# Fitting a minibinder to a Halomonas helix-turn-helix protein

A lone tryptophan marks this binding site, in a loop that leads into the target's strands. The target is a helix-turn-helix domain-containing protein from Halomonas, and the binder is a 94-residue minibinder with four helices. Every complex described here is a model, and every outcome is a prediction rather than a measurement.

Target sequence: MSDQNIKEARSHLRERVQALVLDAMHRHGWSQAELARKANMPRNCISLYARGKSIPSSEYATRLAKVLAVTPGELTGITQADEKAPHAEWIDIRNTENGYYLLSFQKELTASQLTQFLELIDKIDQRKGAT

Starting binder: SMTFDEVVDMLLERANQGATIEELQAEAERHIDIQAEENGISGKEAKRFMRRAVRQAKKNAEEAGASDEQIEDAQLIAILVSLFLFKVVILENN

This is the structural model for those sequences.
């Protein structure tokens, strides 16, 4: 449902990134290696973008956007008011009186991601709680 | 390259074998760099997030009067949760 909508949006964005990269390479006669050098990025990143397999992170999107003459948001799908702001993802860990830990963070997770998180917590507990 | 689950298992095993937080964090940061490169993204923000989380966990534990072992455990938890957040926020959005 909402997970499927997110995956469809990312797929469209990957296709858009691919189109922008390939079009720029064609217009300028650049190889992937030349584009990577101009954007100061690893060549395998450009290869992934050119194959529609990935979108750039914020830092790489900024570098690539300058070379492609587009905005970084066109490469990430993130606008200036995006909820992915770093302050929403910091964590806080505190020791409690009973020798336990209070873990606090705020992040929207899919059901699959929540399951993965709970599995991580189980592994940590098995290391420490076995005594 | 190692999966998230494999890295978590490796870090926990090394912690049980007495690896320092610095060593464990260096391994976690190597994983971030490898995964970032494989996914065409920068790992710089994720490593800064992890460093901040580890530093804050240490500070909170010290303020709580925690033992050295408890401080190290809090830092290890910060490393592992930071790796999880890198995976779900950065990698799975690509």

Mutations are always in the binder. Each variant is made from the running best and compared with it.

## Helix 1 and the target's last helix

What does D5M/A15S do in helix 1?

Predicted affinity is about the same, so the starting design stays. M5 rests against target E119 and K123, where D5 only grazed K123. Meanwhile S15 loses alanine's faint contact with target R127, and binder N16 lets go of that arginine, so gains and losses may cancel.

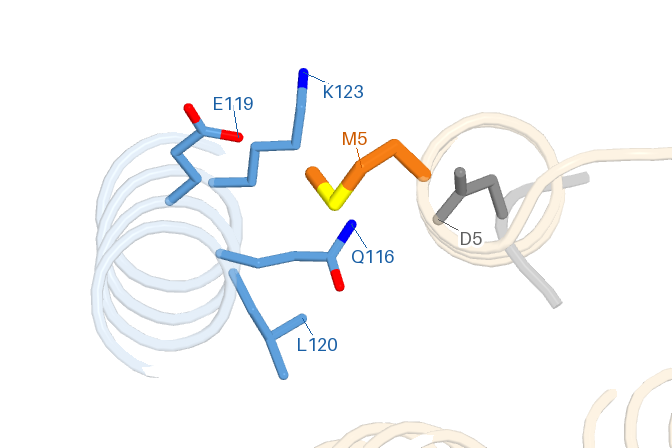
D5M beside target Q116, E119, L120 and K123, with the old side chain gray, the new one orange and target residues blue. The close-ups each come from a single predicted structure, whose polar contacts are dashed; the text counts only contacts that most of the models share.

And D5A, paired with Q70M in helix 4?

Again the modelled interface holds level. A5 brushes target K123 as aspartate did, and M70 settles against target G99, which Q70 only skimmed. Neither position appears to carry much of the interface.

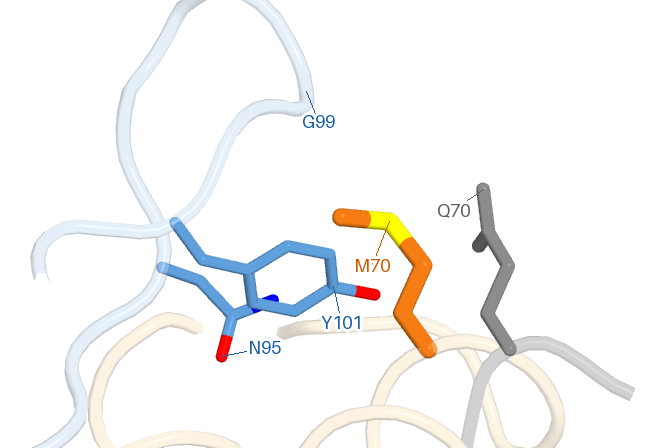
Q70M with target N95, G99 and Y101.

## Helices 3 and 4 along the strands

How does A61V/F84I fare?

It is computed to be strongly unfavorable and is dropped. The variant has no reliable bound arrangement to inspect. Previously, F84 in helix 4 lay against target L109, Q116 and F117, while A61 in helix 3 just reached target N95. Losing the broad aromatic ring is a plausible cause, but so is crowding by valine.

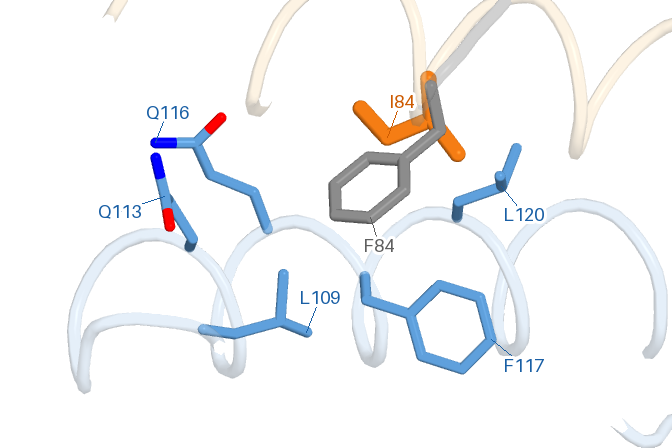
F84I, laid onto the earlier design's pose, with target L109, Q113, Q116, F117 and L120.

What happens with F49L in helix 3?

The modelled interface improves, making this the running best. Leucine keeps phenylalanine's contacts with target W90 and I91 and, in this model, leaves E89. Binder L85 now reaches target I91, V88 reaches target L109, and N60 hydrogen-bonds to target R94, although some other contacts lapse. A smaller hydrophobic side chain may let the neighboring surfaces seat better.

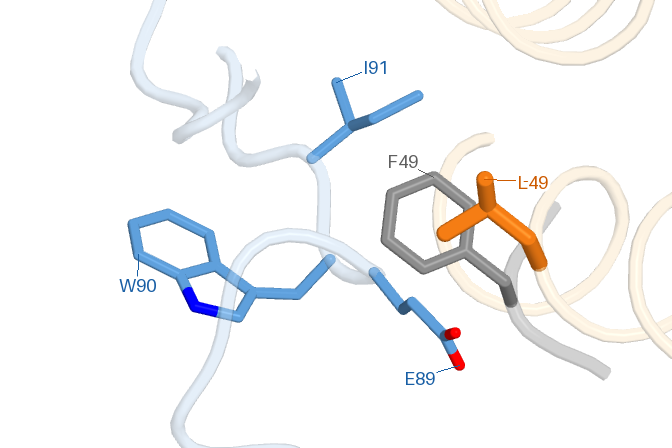
F49L with target E89, W90 and I91.

What about A46G in helix 3 with L91Q near the end of helix 4?

Predicted affinity is higher, and both mutations are carried forward. The binder repositions, and its Q91 hydrogen-bonds to target Q113, which leucine hardly reached. An amide suits such a polar neighbor. Position 46 has no lasting contact before or after, though an indirect contribution from glycine remains possible.

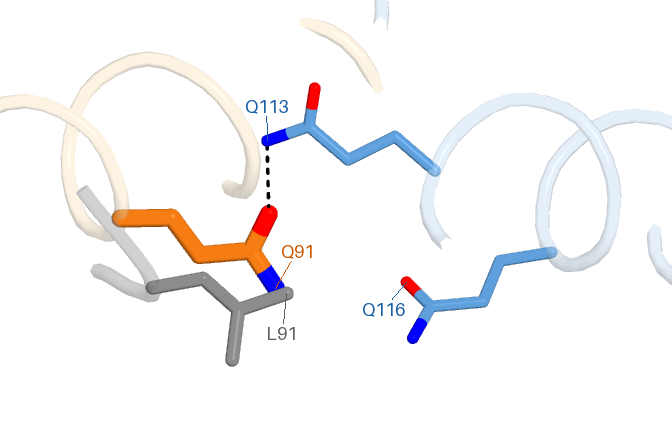
L91Q with target Q113 and Q116.

## The hydrophobic face and its borders

Does L12I/L85V, in helices 1 and 4, change anything?

The computed result is essentially unchanged, and the running best stays. I12 keeps leucine's contacts with target K123 and R127. The shorter V85 retains target F105 but loses I91 and K107. As the binder shifts, its F84 picks up target L120 while its L80 gives it up, which may reflect a face able to repack around modest changes.

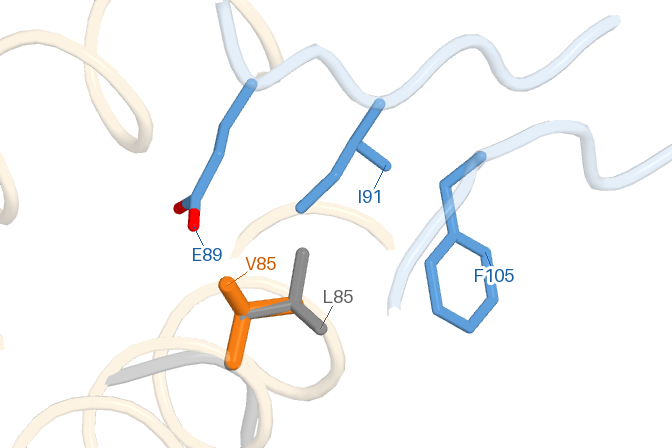
L85V with target E89, I91 and F105, the old binder laid onto the new pose.

Where does E45K/G46A in helix 3 lead?

Predicted affinity hardly moves, and neither mutation is kept. E45 lay against target P86, whereas K45 only skirts target D82 and H87. The restored A46 also grazes H87. This hints that glycine is not essential at 46, although the accompanying charge reversal clouds the comparison.

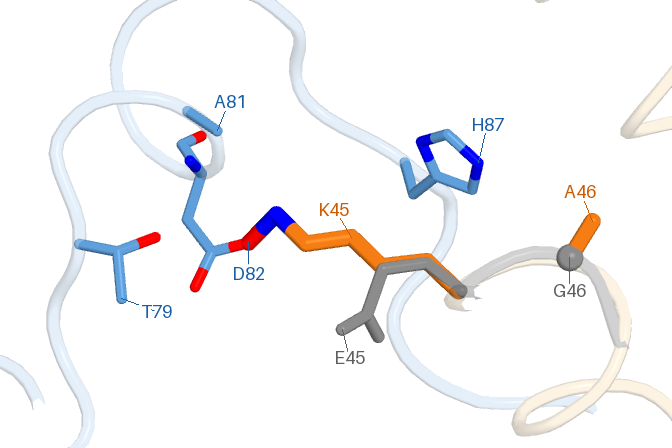
E45K/G46A with target T79, A81, D82 and H87, the old binder laid onto the new pose.

What comes of the two tryptophans in L12W/Q91W?

The modelled interface deteriorates, so the variant is set aside. W12 lies against target I124 and R127 instead of K123 and R127, and W91 replaces the hydrogen bond to target Q113 with simple packing. The binder moves, gaining backbone hydrogen bonds around helix 2, but its N16 and D73 lose their polar links to target R127. Either bulky ring could be responsible.

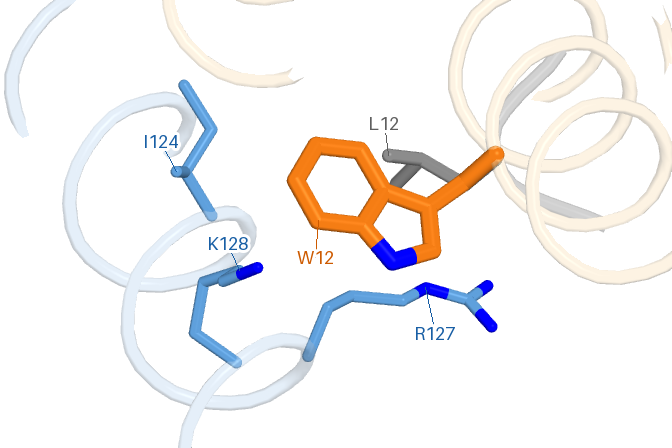
L12W with target I124, R127 and K128, the old binder laid onto the new pose.

How do the positive charges of L49R/E92K play out?

The pair is computed to be unfavorable and is not kept. R49 forms a salt bridge with target E89 but abandons the packing against W90 and I91. At the end of helix 4, K92 loses glutamate's salt bridge to target K107 and finds no other partner. The new ion pair apparently cannot repay these combined losses.

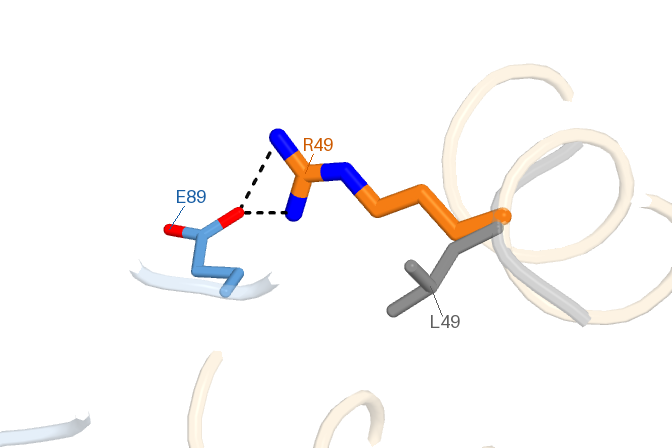
L49R with target E89, the old binder laid onto the new pose.

What is the effect of I77L/K87E, both in helix 4?

Predicted affinity rises, and this becomes the running best. L77 stays against target I93 and Y101 but leaves I124. E87 gives up lysine's hydrogen bond to target Q116; in the shifted complex, binder Q91 bonds to Q116 and binder F4 rests against it. That rearrangement may help, but the contacts do not reveal which mutation matters.

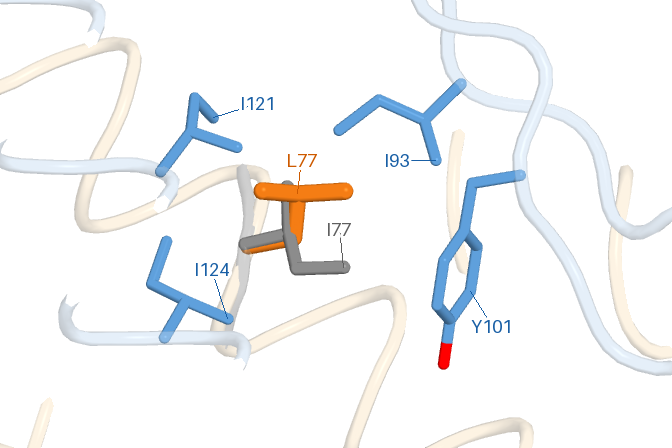
I77L with target I93, Y101, I121 and I124, the old binder laid onto the new pose.

## Helix 3 and the target's long loop

What follows from E45R/Q56N in helix 3?

The modelled interface is neither better nor worse. E45 has no stable partner in the running best, while R45 lies against target H87 and forms a salt bridge with E89. Binder L49 loses its own E89 contact as the complex adjusts. Position 56 merely trades a glancing contact with target D92 for one with I93.

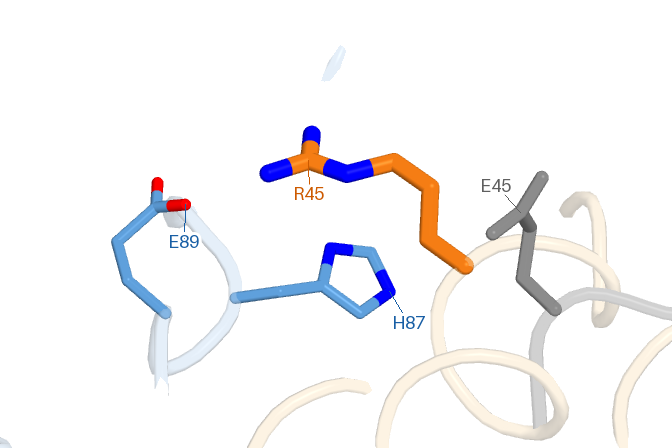
E45R with target H87 and E89.

And E45R by itself?

It too is computed to be neutral, leaving the running best in place. Arginine again meets target H87, this time without the salt bridge, while binder L49 and R52 both lose touch with target E89. It seems to redistribute contacts along this loop without adding to the whole.

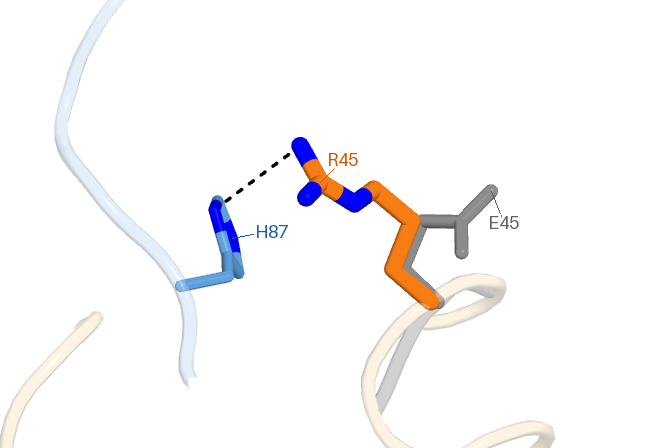
E45R with target H87, the old binder laid onto the new pose.

## Helix 2 and the outer edges

How does helix 2 respond to E37Q/N39Y?

Predicted affinity stays about level, and the pair is not adopted. The backbone hydrogen bonds from binder E37 to target N44 and from binder N39 to target S54 both vanish, and neither new residue finds a consistent partner. Those bonds probably contribute little.

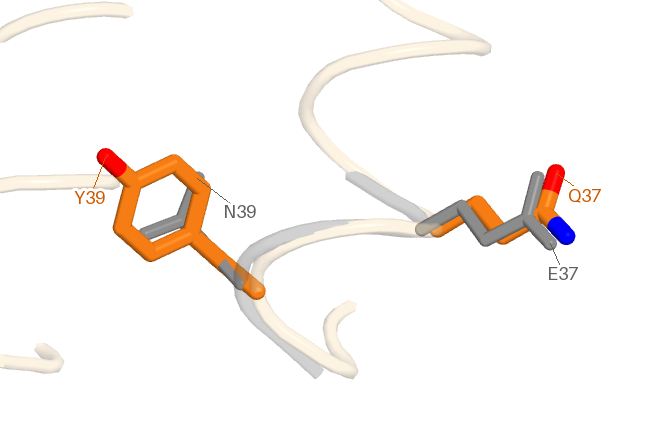
E37Q/N39Y, the old binder laid onto the new pose, with no target residue close enough to draw.

What does V8W in helix 1 do alongside A66K in the loop before helix 4?

Predicted affinity is lower, and both are discarded. W8 keeps valine's contact with target L120, hydrogen-bonds to its backbone and extends to I124. K66 leans on target N95, which alanine scarcely reached. Binder L80 loses L120 as F4 and F84 move onto it, so the ring may disturb the existing packing, though the lysine cannot be ruled out.

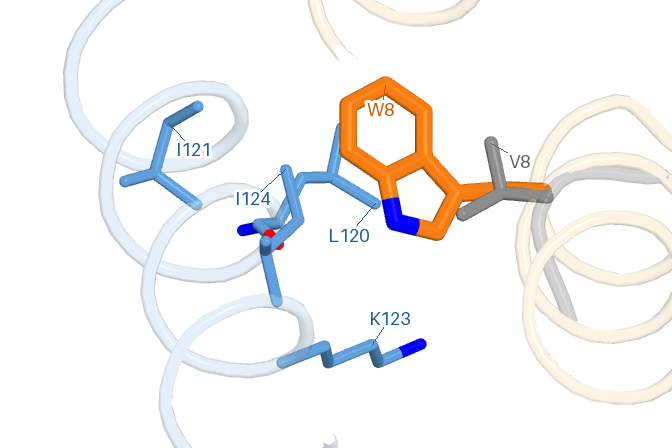
V8W with target L120, I121, K123 and I124.

What about G40M, in the loop after helix 2?

The computed outcome shows no real change, and glycine stays. The binder shifts, the backbone hydrogen bond to target Y49 disappears, and methionine makes no dependable contact. This edge again looks dispensable.

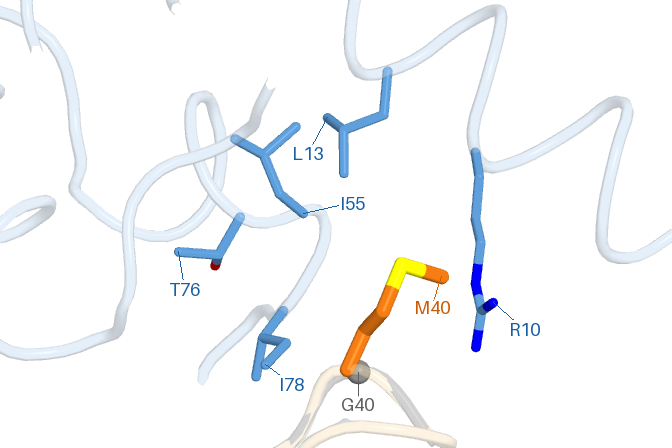
G40M with target R10, L13, I55, T76 and I78, the old binder laid onto the new pose.

Does removing a charge from helix 2 with E38Q matter?

The modelled interface is much as before, so E38 remains. Glutamate grazes target L48, and glutamine grazes N44 and L48. With so little contact, the charge seems unimportant, and new contacts between binder E92 and target R10 bring no evident gain.

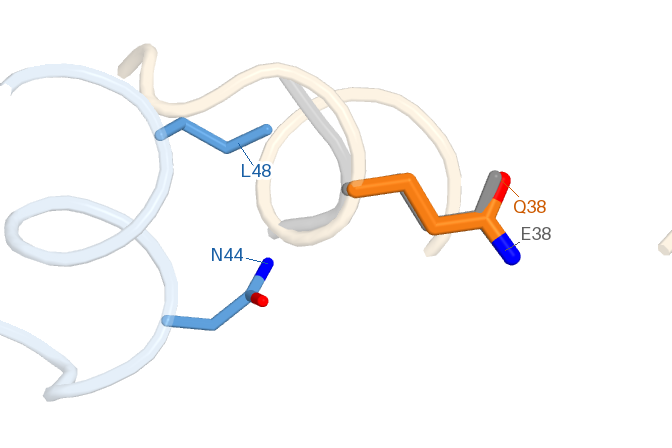
E38Q with target N44 and L48.

## Helix 4 and the target's first strand

What results from R52M in helix 3 together with L77D in helix 4?

The modelled interface deteriorates sharply, and the running best stands. M52 loses arginine's hydrogen bond to the backbone of target E89. D77 leaves target I93 and Y101 and pairs with K128, while binder D73 loses its salt bridge to that lysine. Placing a charge in a hydrophobic patch is the likelier cost, since the R52 bond also lapses harmlessly with E45R, but neither mutation is tested alone.

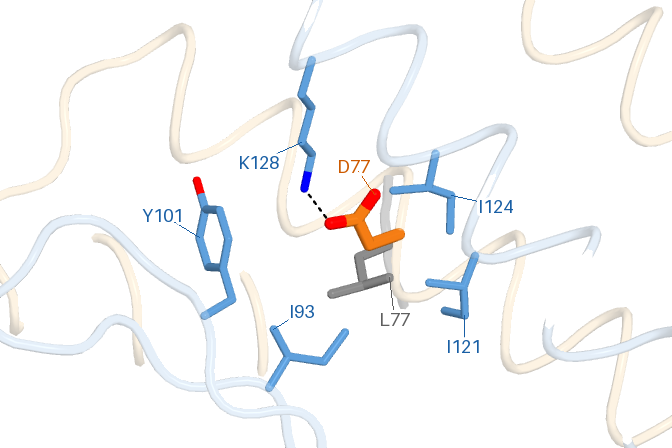
L77D with target I93, Y101, I121, I124 and K128.

How does A78Y in helix 4 turn out?

Predicted affinity is far lower, and alanine is retained. A78 only skims target I93, whereas tyrosine presses against D92 and I93 and hydrogen-bonds to the I93 backbone. The added contacts do not explain the drop; the ring may simply be too large for the space beside the strand.

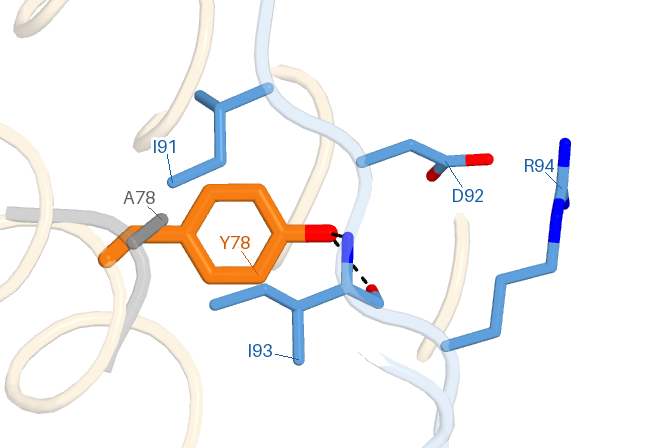
A78Y with target I91, D92, I93 and R94.

## What the target wants

The overall best design carries A46G/F49L/I77L/K87E/L91Q. Its modelled interface is confidently predicted and far better than that of the start.

Final binder: SMTFDEVVDMLLERANQGATIEELQAEAERHIDIQAEENGISGKEGKRLMRRAVRQAKKNAEEAGASDEQIEDAQLLAILVSLFLFEVVIQENN

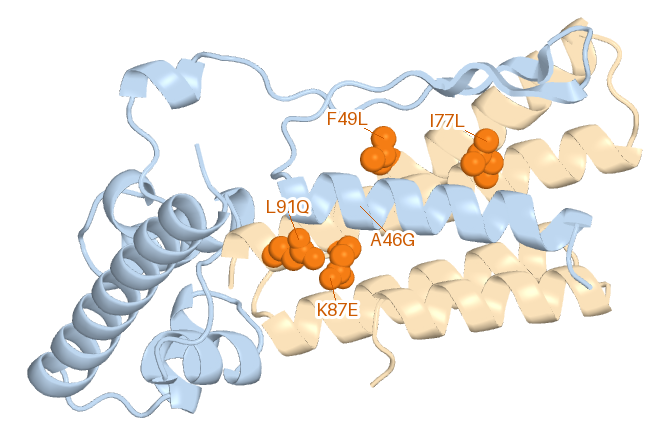
The final complex, with the target pale blue, the binder pale orange and side chains that differ from the start as orange spheres.

The predictions favor a hydrophobic face on helix 4. Binder L77, L80, V81, F84, L85 and V88 together cover target I91, I93, Y101, L103, F105, L109, F117, L120 and I124. They favor leucine over phenylalanine at binder position 49, against target W90 and I91, and are consistent with keeping an aromatic ring at 84 and moderate aliphatic side chains at 8 and 12.

Around that face, the favored design uses polar partners. Binder Q91 bonds to target Q113 and Q116, and binder N60 to target D92 and the I93 backbone. Acidic binder D9, D73 and E92 meet target K123, R127/K128 and K107, respectively, with binder N16 also holding R127. Binder positions 5, 37 to 40 and 45 look tolerant.

The models argue most directly against a bulky residue at binder position 78. Paired mutations also counsel against charge at 49 or 77, lysine at 92 and tryptophan at 8, 12 or 91. A new hydrogen bond or salt bridge is not expected to help if it displaces the existing hydrophobic packing.